# A helical minibinder against a DUF1795 domain

An arginine on a β-strand brings a positive charge to this binding site, between a stretch of hydrophobic sheet and a helix bearing a tyrosine. It belongs to the target, a DUF1795 domain-containing protein from the Bacteroidota/Chlorobiota group.

Target sequence: MKNTITVLLLFLSISAIYGQVKKEIENGIFITFPNEPKYQVTTQATTYVASSENCLFISIVQHNVIPNYPQFLKDKKNWGDEQLKKVEDSFLDNAVKGKLDYTGNQGEVSDIKVGDFRGRKIEYSAVNPVTGKRGKRYSVILLVRDRMISCDAILNNELPISAKEKESFLNSITTRP

Starting binder, 74 residues: MEDFFSEEEILEELLDFLKFLKEIFEELIEEGFSEEMIVDILEVLIENFGKPFRKIFKRYKRELIRELRRRRRR

Computed backbone of the complex, before any changes:
């Protein structure tokens, strides 16, 4: 629609506070990007990518990370809280290990929950193989049913605005009530 | 019948991911992403798909970056 550009410019002046795009990246899981992300779907995963001048934002939804999920659900009914936590930890720790082994295990990891879903918050560093520069990456991973969700922010610089945008992105992960 | 992956299914998943990396690469070039950003995105994708194919994905990533450099003429 050719008139969409004029209407969009009007919305931009009204929406300067809310120029972000909220996406449902998995059933009942939402995250807000600074602009419309590009995405691709494969049998193994769906990936979303967006950037600002300050940060690169990536969300990945890995499919089928719990083998034989119907049986997992049956077994879960018989587990106490401690056993359930150990099983969930095994999946989350494996995902964290994937990121940290690639980077040489230079990271800080903590537990989080988003709604009823357990996850990890990860701060780690990696070397860009093109520039040779070491940079910081921030990640939140969540185990959602049989999916593993990873949301990553990579700072283009160390300005306070970049840290603010990273926090805005990673703290925007929400669930449907 | 058996419910585990055949050699053909494993190969199909590998080729599907290589195609996916290529598609992301092309989109990022079109959007004007820098070489540094494209490499960072590709690395995060490889981090998340990990371990059985990591060497193959790293090699392909280097091939994509060589192609990027050729297209942009450094």
């Amino acid at each position: 629609m050719k008139n969409t550009i004029t209407v969009l410019l009007l919305f931009l002046s009204i929406s300067a506070i809310y120029g972000q795009v909220k996406k449902e990246i998995e059933n009942g899981i939402f995250i807000t990007f600074p602009n419309e992300p590009k995405y691709q779907v494969t049998t193994q995963a769906t990936t979303y990518v967006a950037s600002s001048e300050n940060c690169l934002f990536i969300s990945i939804v890995q499919h089928n990370v719990i083998p034989n999920y119907p049986q997992f659900l049956k077994d879960k009914k018989n587990w106490g809280d401690e056993q359930l936590k150990k099983v969930e930890d095994s999946f989350l720790d494996n995902a964290v290990k994937g990121k940290l082994d690639y980077t040489g295990n230079q990271g800080e990891v903590s537990d989080i929950k988003v709604g009823d879903f357990r996850g990890r918050k990860i701060e780690y560093s990696a070397v860009n193989p093109v520039t040779g520069k070491r940079g910081k990456r921030y990640s939140v991973i969540l185990l959602v049913r049989d999916r593993m969700i990873s949301c990553d922010a990579i700072l283009n610089n160390e300005l306070p605005i970049s840290a603010k945008e990273k926090e805005s992105f990673l703290n925007s992960i929400t669930t449907r009530p | 019948m058996e419910d585990f992956f055949s050699e053909e299914e494993i190969l199909e998943e590998l080729l599907d991911f290589l195609k996916f990396l290529k598609e992301i690469f092309e989109e990022l070039i079109e959007e004007g992403f820098s070489e540094e950003m494209i490499v960072d995105i590709l690395e995060v994708l490889i981090e998340n798909f990990g371990k059985p194919f990591r060497k193959i994905f790293k090699r392909y990533k280097r091939e994509l970056i060589r192609e990027l450099r050729r297209r942009r003429r450094r």

The binder's second helix lies across the site, presenting Asp40, Glu43 and Glu47 to that arginine, Arg137, while its first and third helices touch the flanks. Each mutant is compared with the working design, the best so far. All structures and binding effects are model predictions, and experiments might show otherwise.

## Leu45Val

Leu45Val leaves predicted affinity essentially unchanged. Like leucine, the smaller valine rests against target Ile60, suggesting that this second-helix position tolerates a shorter aliphatic side chain. The starting sequence remains the working design.

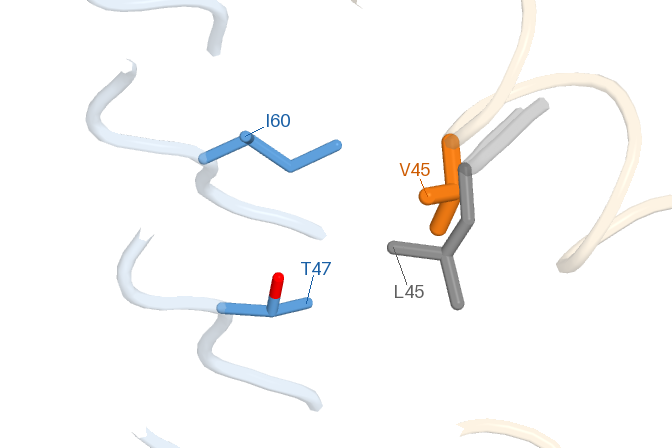
Leu45Val near target Thr47 and Ile60, with the old side chain gray, the new one orange and target residues blue. These views use one predicted model apiece and draw its polar contacts as dashes; the text counts only contacts that most of the models share.

## Val39Thr and Phe49Asp

With Val39Thr and Phe49Asp, predicted affinity falls sharply, and the binder cannot be placed reliably. Val39 normally meets the target's Asn128–Val130 loop, and Phe49, just past the second helix, touches target Ala45. Both swaps make a hydrophobic contact polar, so either could be responsible. Neither is kept.

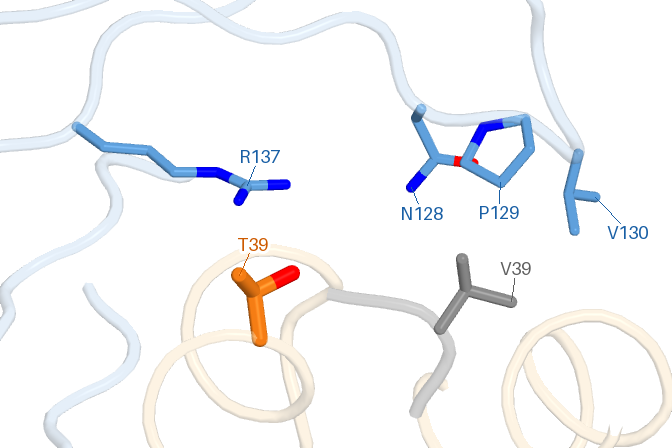
Val39Thr, laid onto the earlier design's pose, beside target Asn128, Pro129 and Val130.

## Val44Gln

The Val44Gln mutant is expected to be a weaker binder, and its position on the target is uncertain. Valine sits mid-helix against target Ile58 and Asp152. A longer, polar side chain probably fits poorly there and is costly to strip of water. Valine stays.

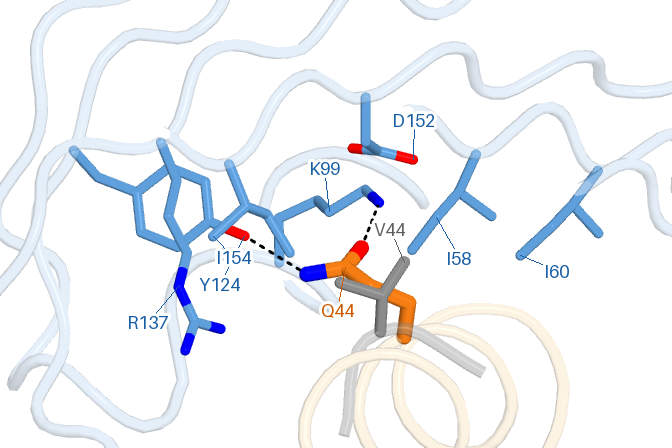
Val44Gln among target Ile58, Ile60, Arg137 and Asp152.

## Glu27His, Glu36Ser and Lys58Met

The predicted effect of Glu27His, Glu36Ser and Lys58Met is neutral. His27 gives up glutamate's salt bridge to target Lys38, and Glu47 loses its bridge to target Lys99. Ser36 retains a backbone hydrogen bond with target Asn128, and Met58 leans on target Tyr102 as lysine does. The original charges at the swapped positions seem dispensable, but the working design stands.

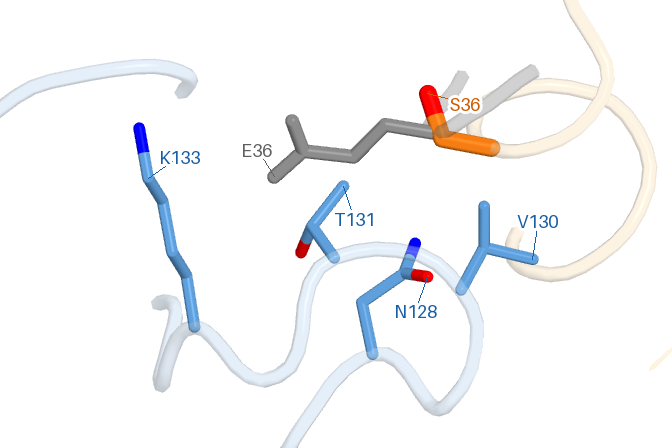
Glu36Ser beside target Asn128, Val130 and Thr131.

## Asp16Ser and Asp40Leu

Predicted affinity holds steady with Asp16Ser and Asp40Leu. Leu40 keeps contact with target Ile154 but forfeits aspartate's hydrogen bond to Asn128 and salt bridge to Arg137. In the first helix, Ser16 and Glu13 gain hydrogen bonds with target Gln40 and Thr42, respectively, which may compensate. Neither swap is adopted.

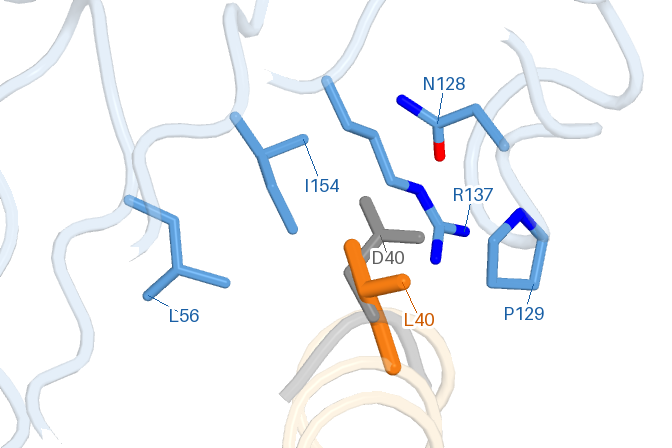
Asp40Leu near target Asn128, Arg137 and Ile154.

## Phe20Met, Glu31Asn and Asn48Leu

Combining Phe20Met, Glu31Asn and Asn48Leu makes predicted affinity rise sharply. At the end of the second helix, Leu48 trades asparagine's hydrogen bond with target Ser150 for packing against Ile60, Gln62 and Ser150, while keeping a backbone hydrogen bond with Gln62. Leucine may suit this patch because it is easier to bury.

In the first helix, Met20 touches target Thr42 and Gln44, whereas phenylalanine covers Gln40, Thr42 and Thr47. Asn31 still meets target Lys38, without a salt bridge. The contributions cannot be separated, and all three swaps enter the working design.

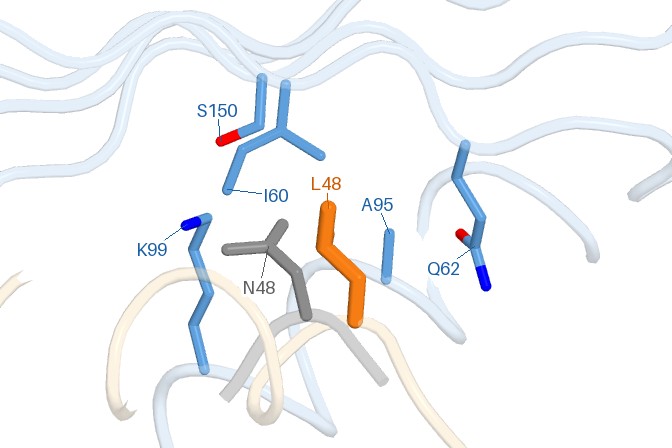
Asn48Leu beside target Ile60, Gln62 and Ser150.

## Glu27Arg, Met37Phe and Glu43Gln

A weaker binder is expected from Glu27Arg, Met37Phe and Glu43Gln. Arg27 stays against target Gln40, and Phe37 extends methionine's contact with target Leu56 to Ser51 and Asn156. Gln43, however, replaces the salt bridge to target Arg137 with a hydrogen bond and leaves Tyr102 and Pro129. That loss may outweigh the added packing. The mutant is set aside.

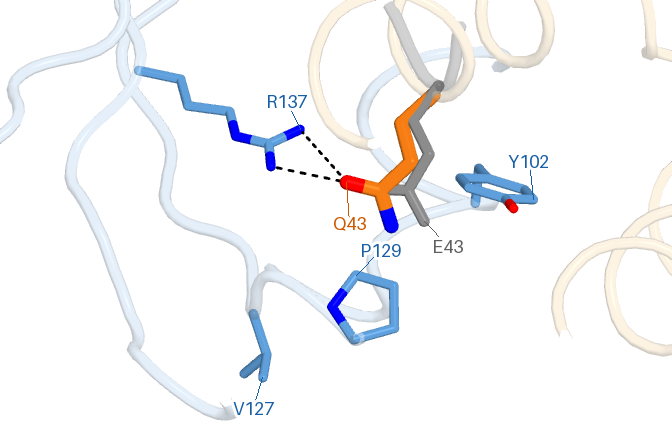
Glu43Gln near target Tyr102, Pro129 and Arg137.

## Glu23Ala and Asp40Glu

For Glu23Ala and Asp40Glu, the predicted effect is strongly negative. Residue 23 only grazes the target in either form. Glu40 preserves aspartate's bonds to target Asn128 and Arg137 and reaches Leu56, while binder Met37 loses Leu56 and Val44 loses Asp152. The longer acid may disturb its neighbors, but the contacts hardly explain so large a drop. Both swaps are discarded.

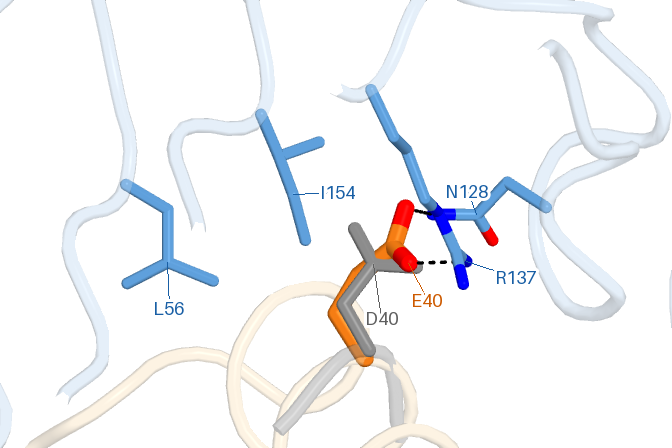
Asp40Glu among target Leu56, Asn128, Arg137 and Ile154.

## Leu45Phe, Glu47Asp and Ile65Leu

Predicted affinity falls steeply with Leu45Phe, Glu47Asp and Ile65Leu, and no dependable binding mode emerges. Glu47 normally bridges target Lys99 and Arg137 and hydrogen-bonds to Tyr124, a span aspartate may be too short for. Phe45 could also crowd target Ile60, and Leu65 could fit target Pro129 and Val130 differently from isoleucine. None is retained.

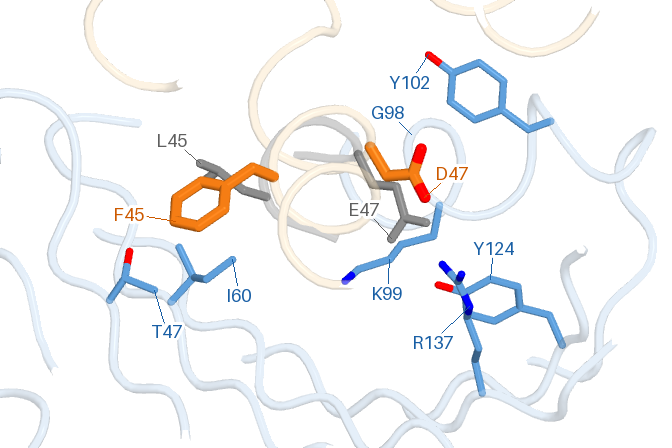
Glu47Asp and Leu45Phe near target Ile60, Lys99, Tyr124 and Arg137.

## Ile65Phe

On its own, Ile65Phe has a negative predicted effect. Isoleucine in the third helix touches both Pro129 and Val130 of the target loop, whereas phenylalanine touches only Pro129. Binder Arg54 also loses target Tyr102, suggesting that the ring shifts the helix. Isoleucine remains.

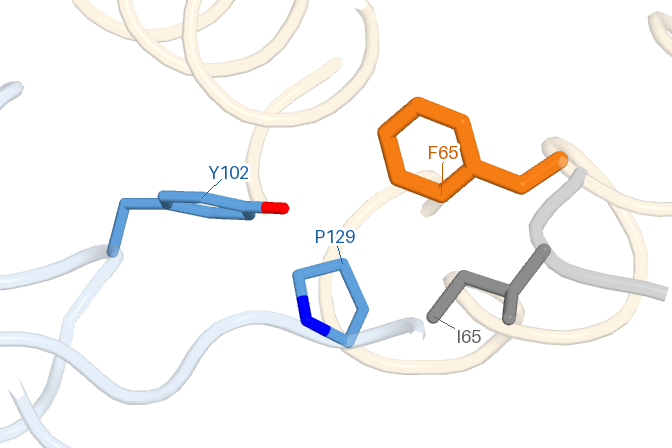
Ile65Phe near target Tyr102 and Pro129, with the old binder laid onto the new pose.

## Ile24Val and Glu36Asp

Ile24Val and Glu36Asp together are expected to give a stronger binder. Val24 keeps target Gln40 but releases Thr42. Asp36, early in the second helix, matches glutamate's backbone hydrogen bond with target Asn128 and its contacts with Val130 and Thr131. Binder Arg54 newly reaches target Gly98, but these small differences offer no clear explanation. Both swaps join the working design.

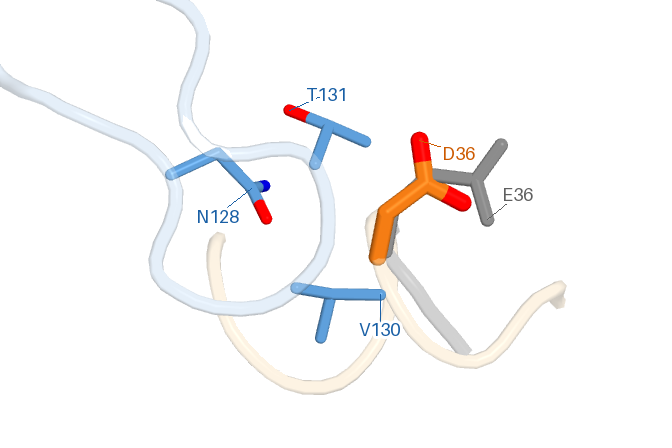
Glu36Asp beside target Asn128, Val130 and Thr131.

## Glu43Asp and Lys58Arg

When Glu43Asp accompanies Lys58Arg, predicted affinity falls. Arg58 adds a hydrogen bond to lysine's contact with target Tyr102. Asp43, though, has no lasting hold on the target, losing both Tyr102 and Arg137, and Glu47 also loses its bridge to Arg137. Position 43 may need glutamate's reach as well as its charge. The working design is unchanged.

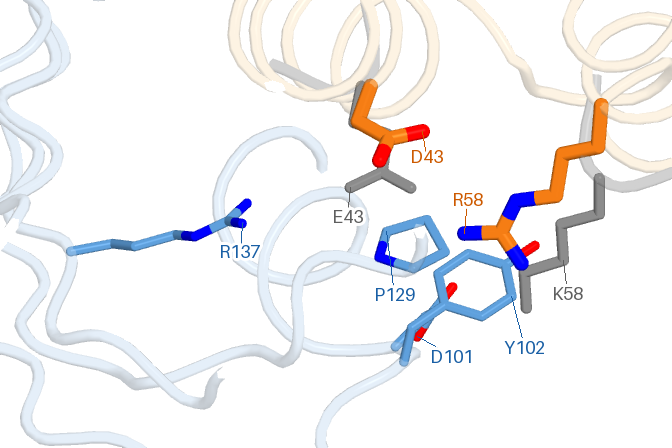
Glu43Asp and Lys58Arg around target Tyr102 and Arg137.

## Leu45Arg, Glu47Arg and Phe49Tyr

The mutant carrying Leu45Arg, Glu47Arg and Phe49Tyr is expected to be a much weaker binder. Arg45 gains hydrogen bonds to target Gln40, Thr42 and Thr47, but brings a charge against Ile60. Arg47 bonds to the target backbone at Gly98, Lys99 and Asp101, yet abandons both salt bridges and sits near the positive Arg137. Tyr49 only brushes target Gln44, where phenylalanine makes fuller contact. The new bonds probably cannot offset the misplaced charges, and all three swaps are dropped.

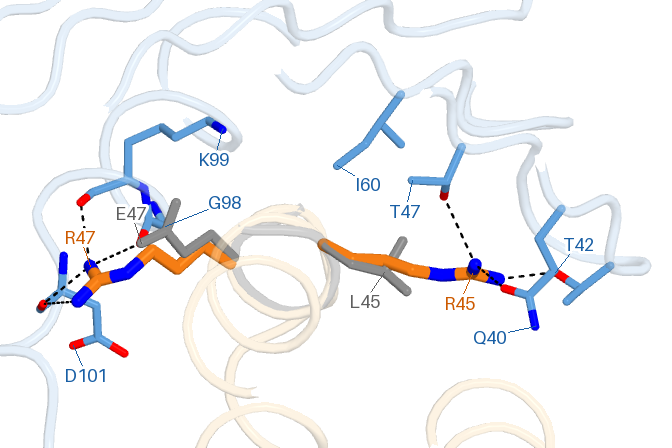
Glu47Arg and Leu45Arg near target Gln40, Thr42, Ile60, Gly98 and Lys99.

## Ile41Thr, Phe49Trp and Lys58Gly

Ile41Thr, Phe49Trp and Lys58Gly have a large negative predicted effect. Thr41 loses target Val49 and puts a hydroxyl near the hydrophobic Leu56 and Ile58. Gly58 lets go of target Tyr102 and may loosen the third helix. Trp49 spreads from target Gln44 onto Thr42 and Ala45, but any benefit is apparently outweighed. None is carried forward.

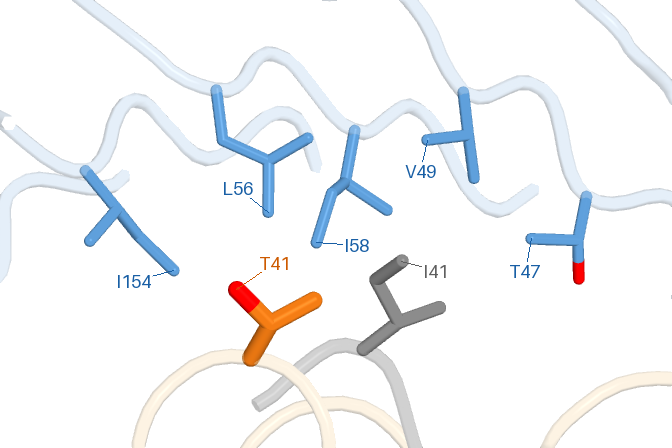
Ile41Thr near target Val49, Leu56 and Ile58.

## Asn31Trp

Predicted affinity rises with Asn31Trp alone. At the end of the first helix, asparagine touches only target Lys38, while tryptophan lies along Lys38, Tyr39 and Gln40. Its broad ring probably buries enough of this strand to outweigh the contacts lost by binder Val24 and Phe33. This mutant becomes the working design.

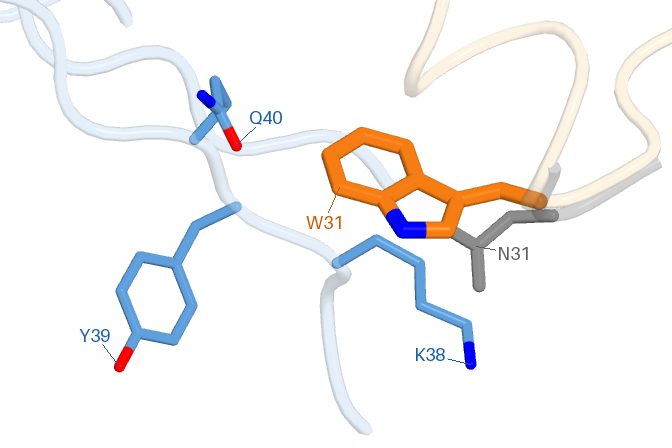
Asn31Trp against target Lys38, Tyr39 and Gln40.

## Trp31Asn, Asp40Tyr and Glu47Gln

A much weaker binder is expected with Trp31Asn, Asp40Tyr and Glu47Gln, and its placement is doubtful. Asn31 undoes the tryptophan's gain, Tyr40 may be too bulky beside target Ile154, and two acids facing target Arg137 disappear together. Blame cannot be apportioned, and the working design stands.

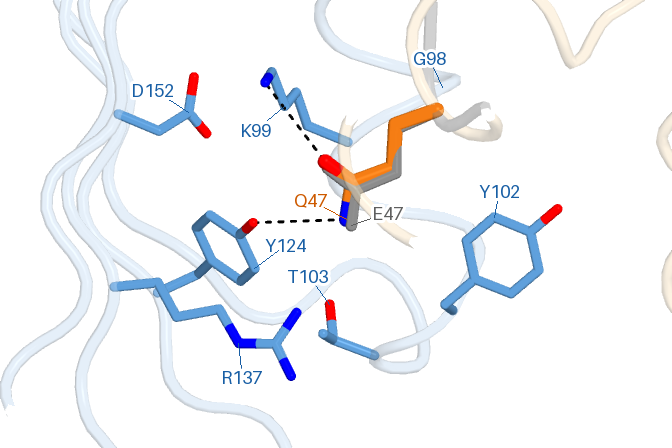
Glu47Gln among target Lys99, Tyr102, Tyr124 and Arg137.

## What the predictions favor

The best design carries Phe20Met, Ile24Val, Glu31Trp, Glu36Asp and Asn48Leu. Its interface is modelled with confidence, and its predicted affinity is far above the starting binder's.

Final sequence: MEDFFSEEEILEELLDFLKMLKEVFEELIEWGFSEDMIVDILEVLIELFGKPFRKIFKRYKRELIRELRRRRRR

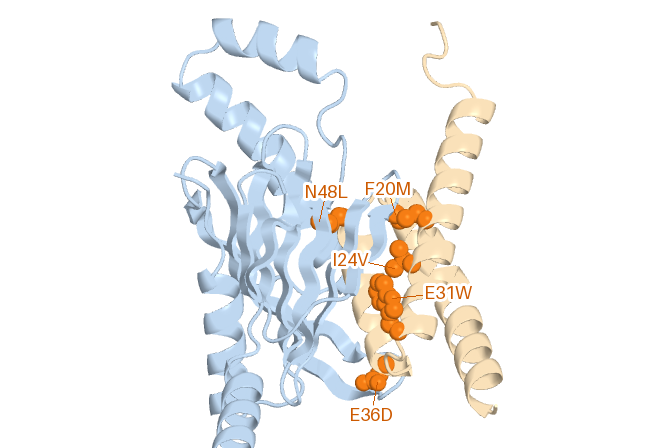
The final complex, with the target pale blue, the binder pale orange and side chains that differ from the start as orange spheres.

The predictions favor a second helix with two kinds of surface. Aliphatic side chains at binder positions 41, 44, 45 and 48 cover the target's sheet around Leu56, Ile58 and Ile60. Glutamates at 43 and 47 reach target Arg137 and Tyr102, with Glu47 also engaging Lys99 and Tyr124. Every mutant altering either glutamate is predicted to bind more weakly, though each carries other swaps. Position 40 appears to accept aspartate or leucine, so its size may matter more than its charge.

On the flanks, the predictions favor tryptophan at binder position 31 along the target's Lys38–Gln40 strand, and isoleucine at 65, alongside Val39, against its Pro129–Val130 loop. The clearest swaps to avoid are glutamine at 44 and phenylalanine at 65. Combined swaps also argue against polar residues at 39 or 41, bulky ones at 40 or 45, replacing Phe49, and placing positive charge beside target Arg137.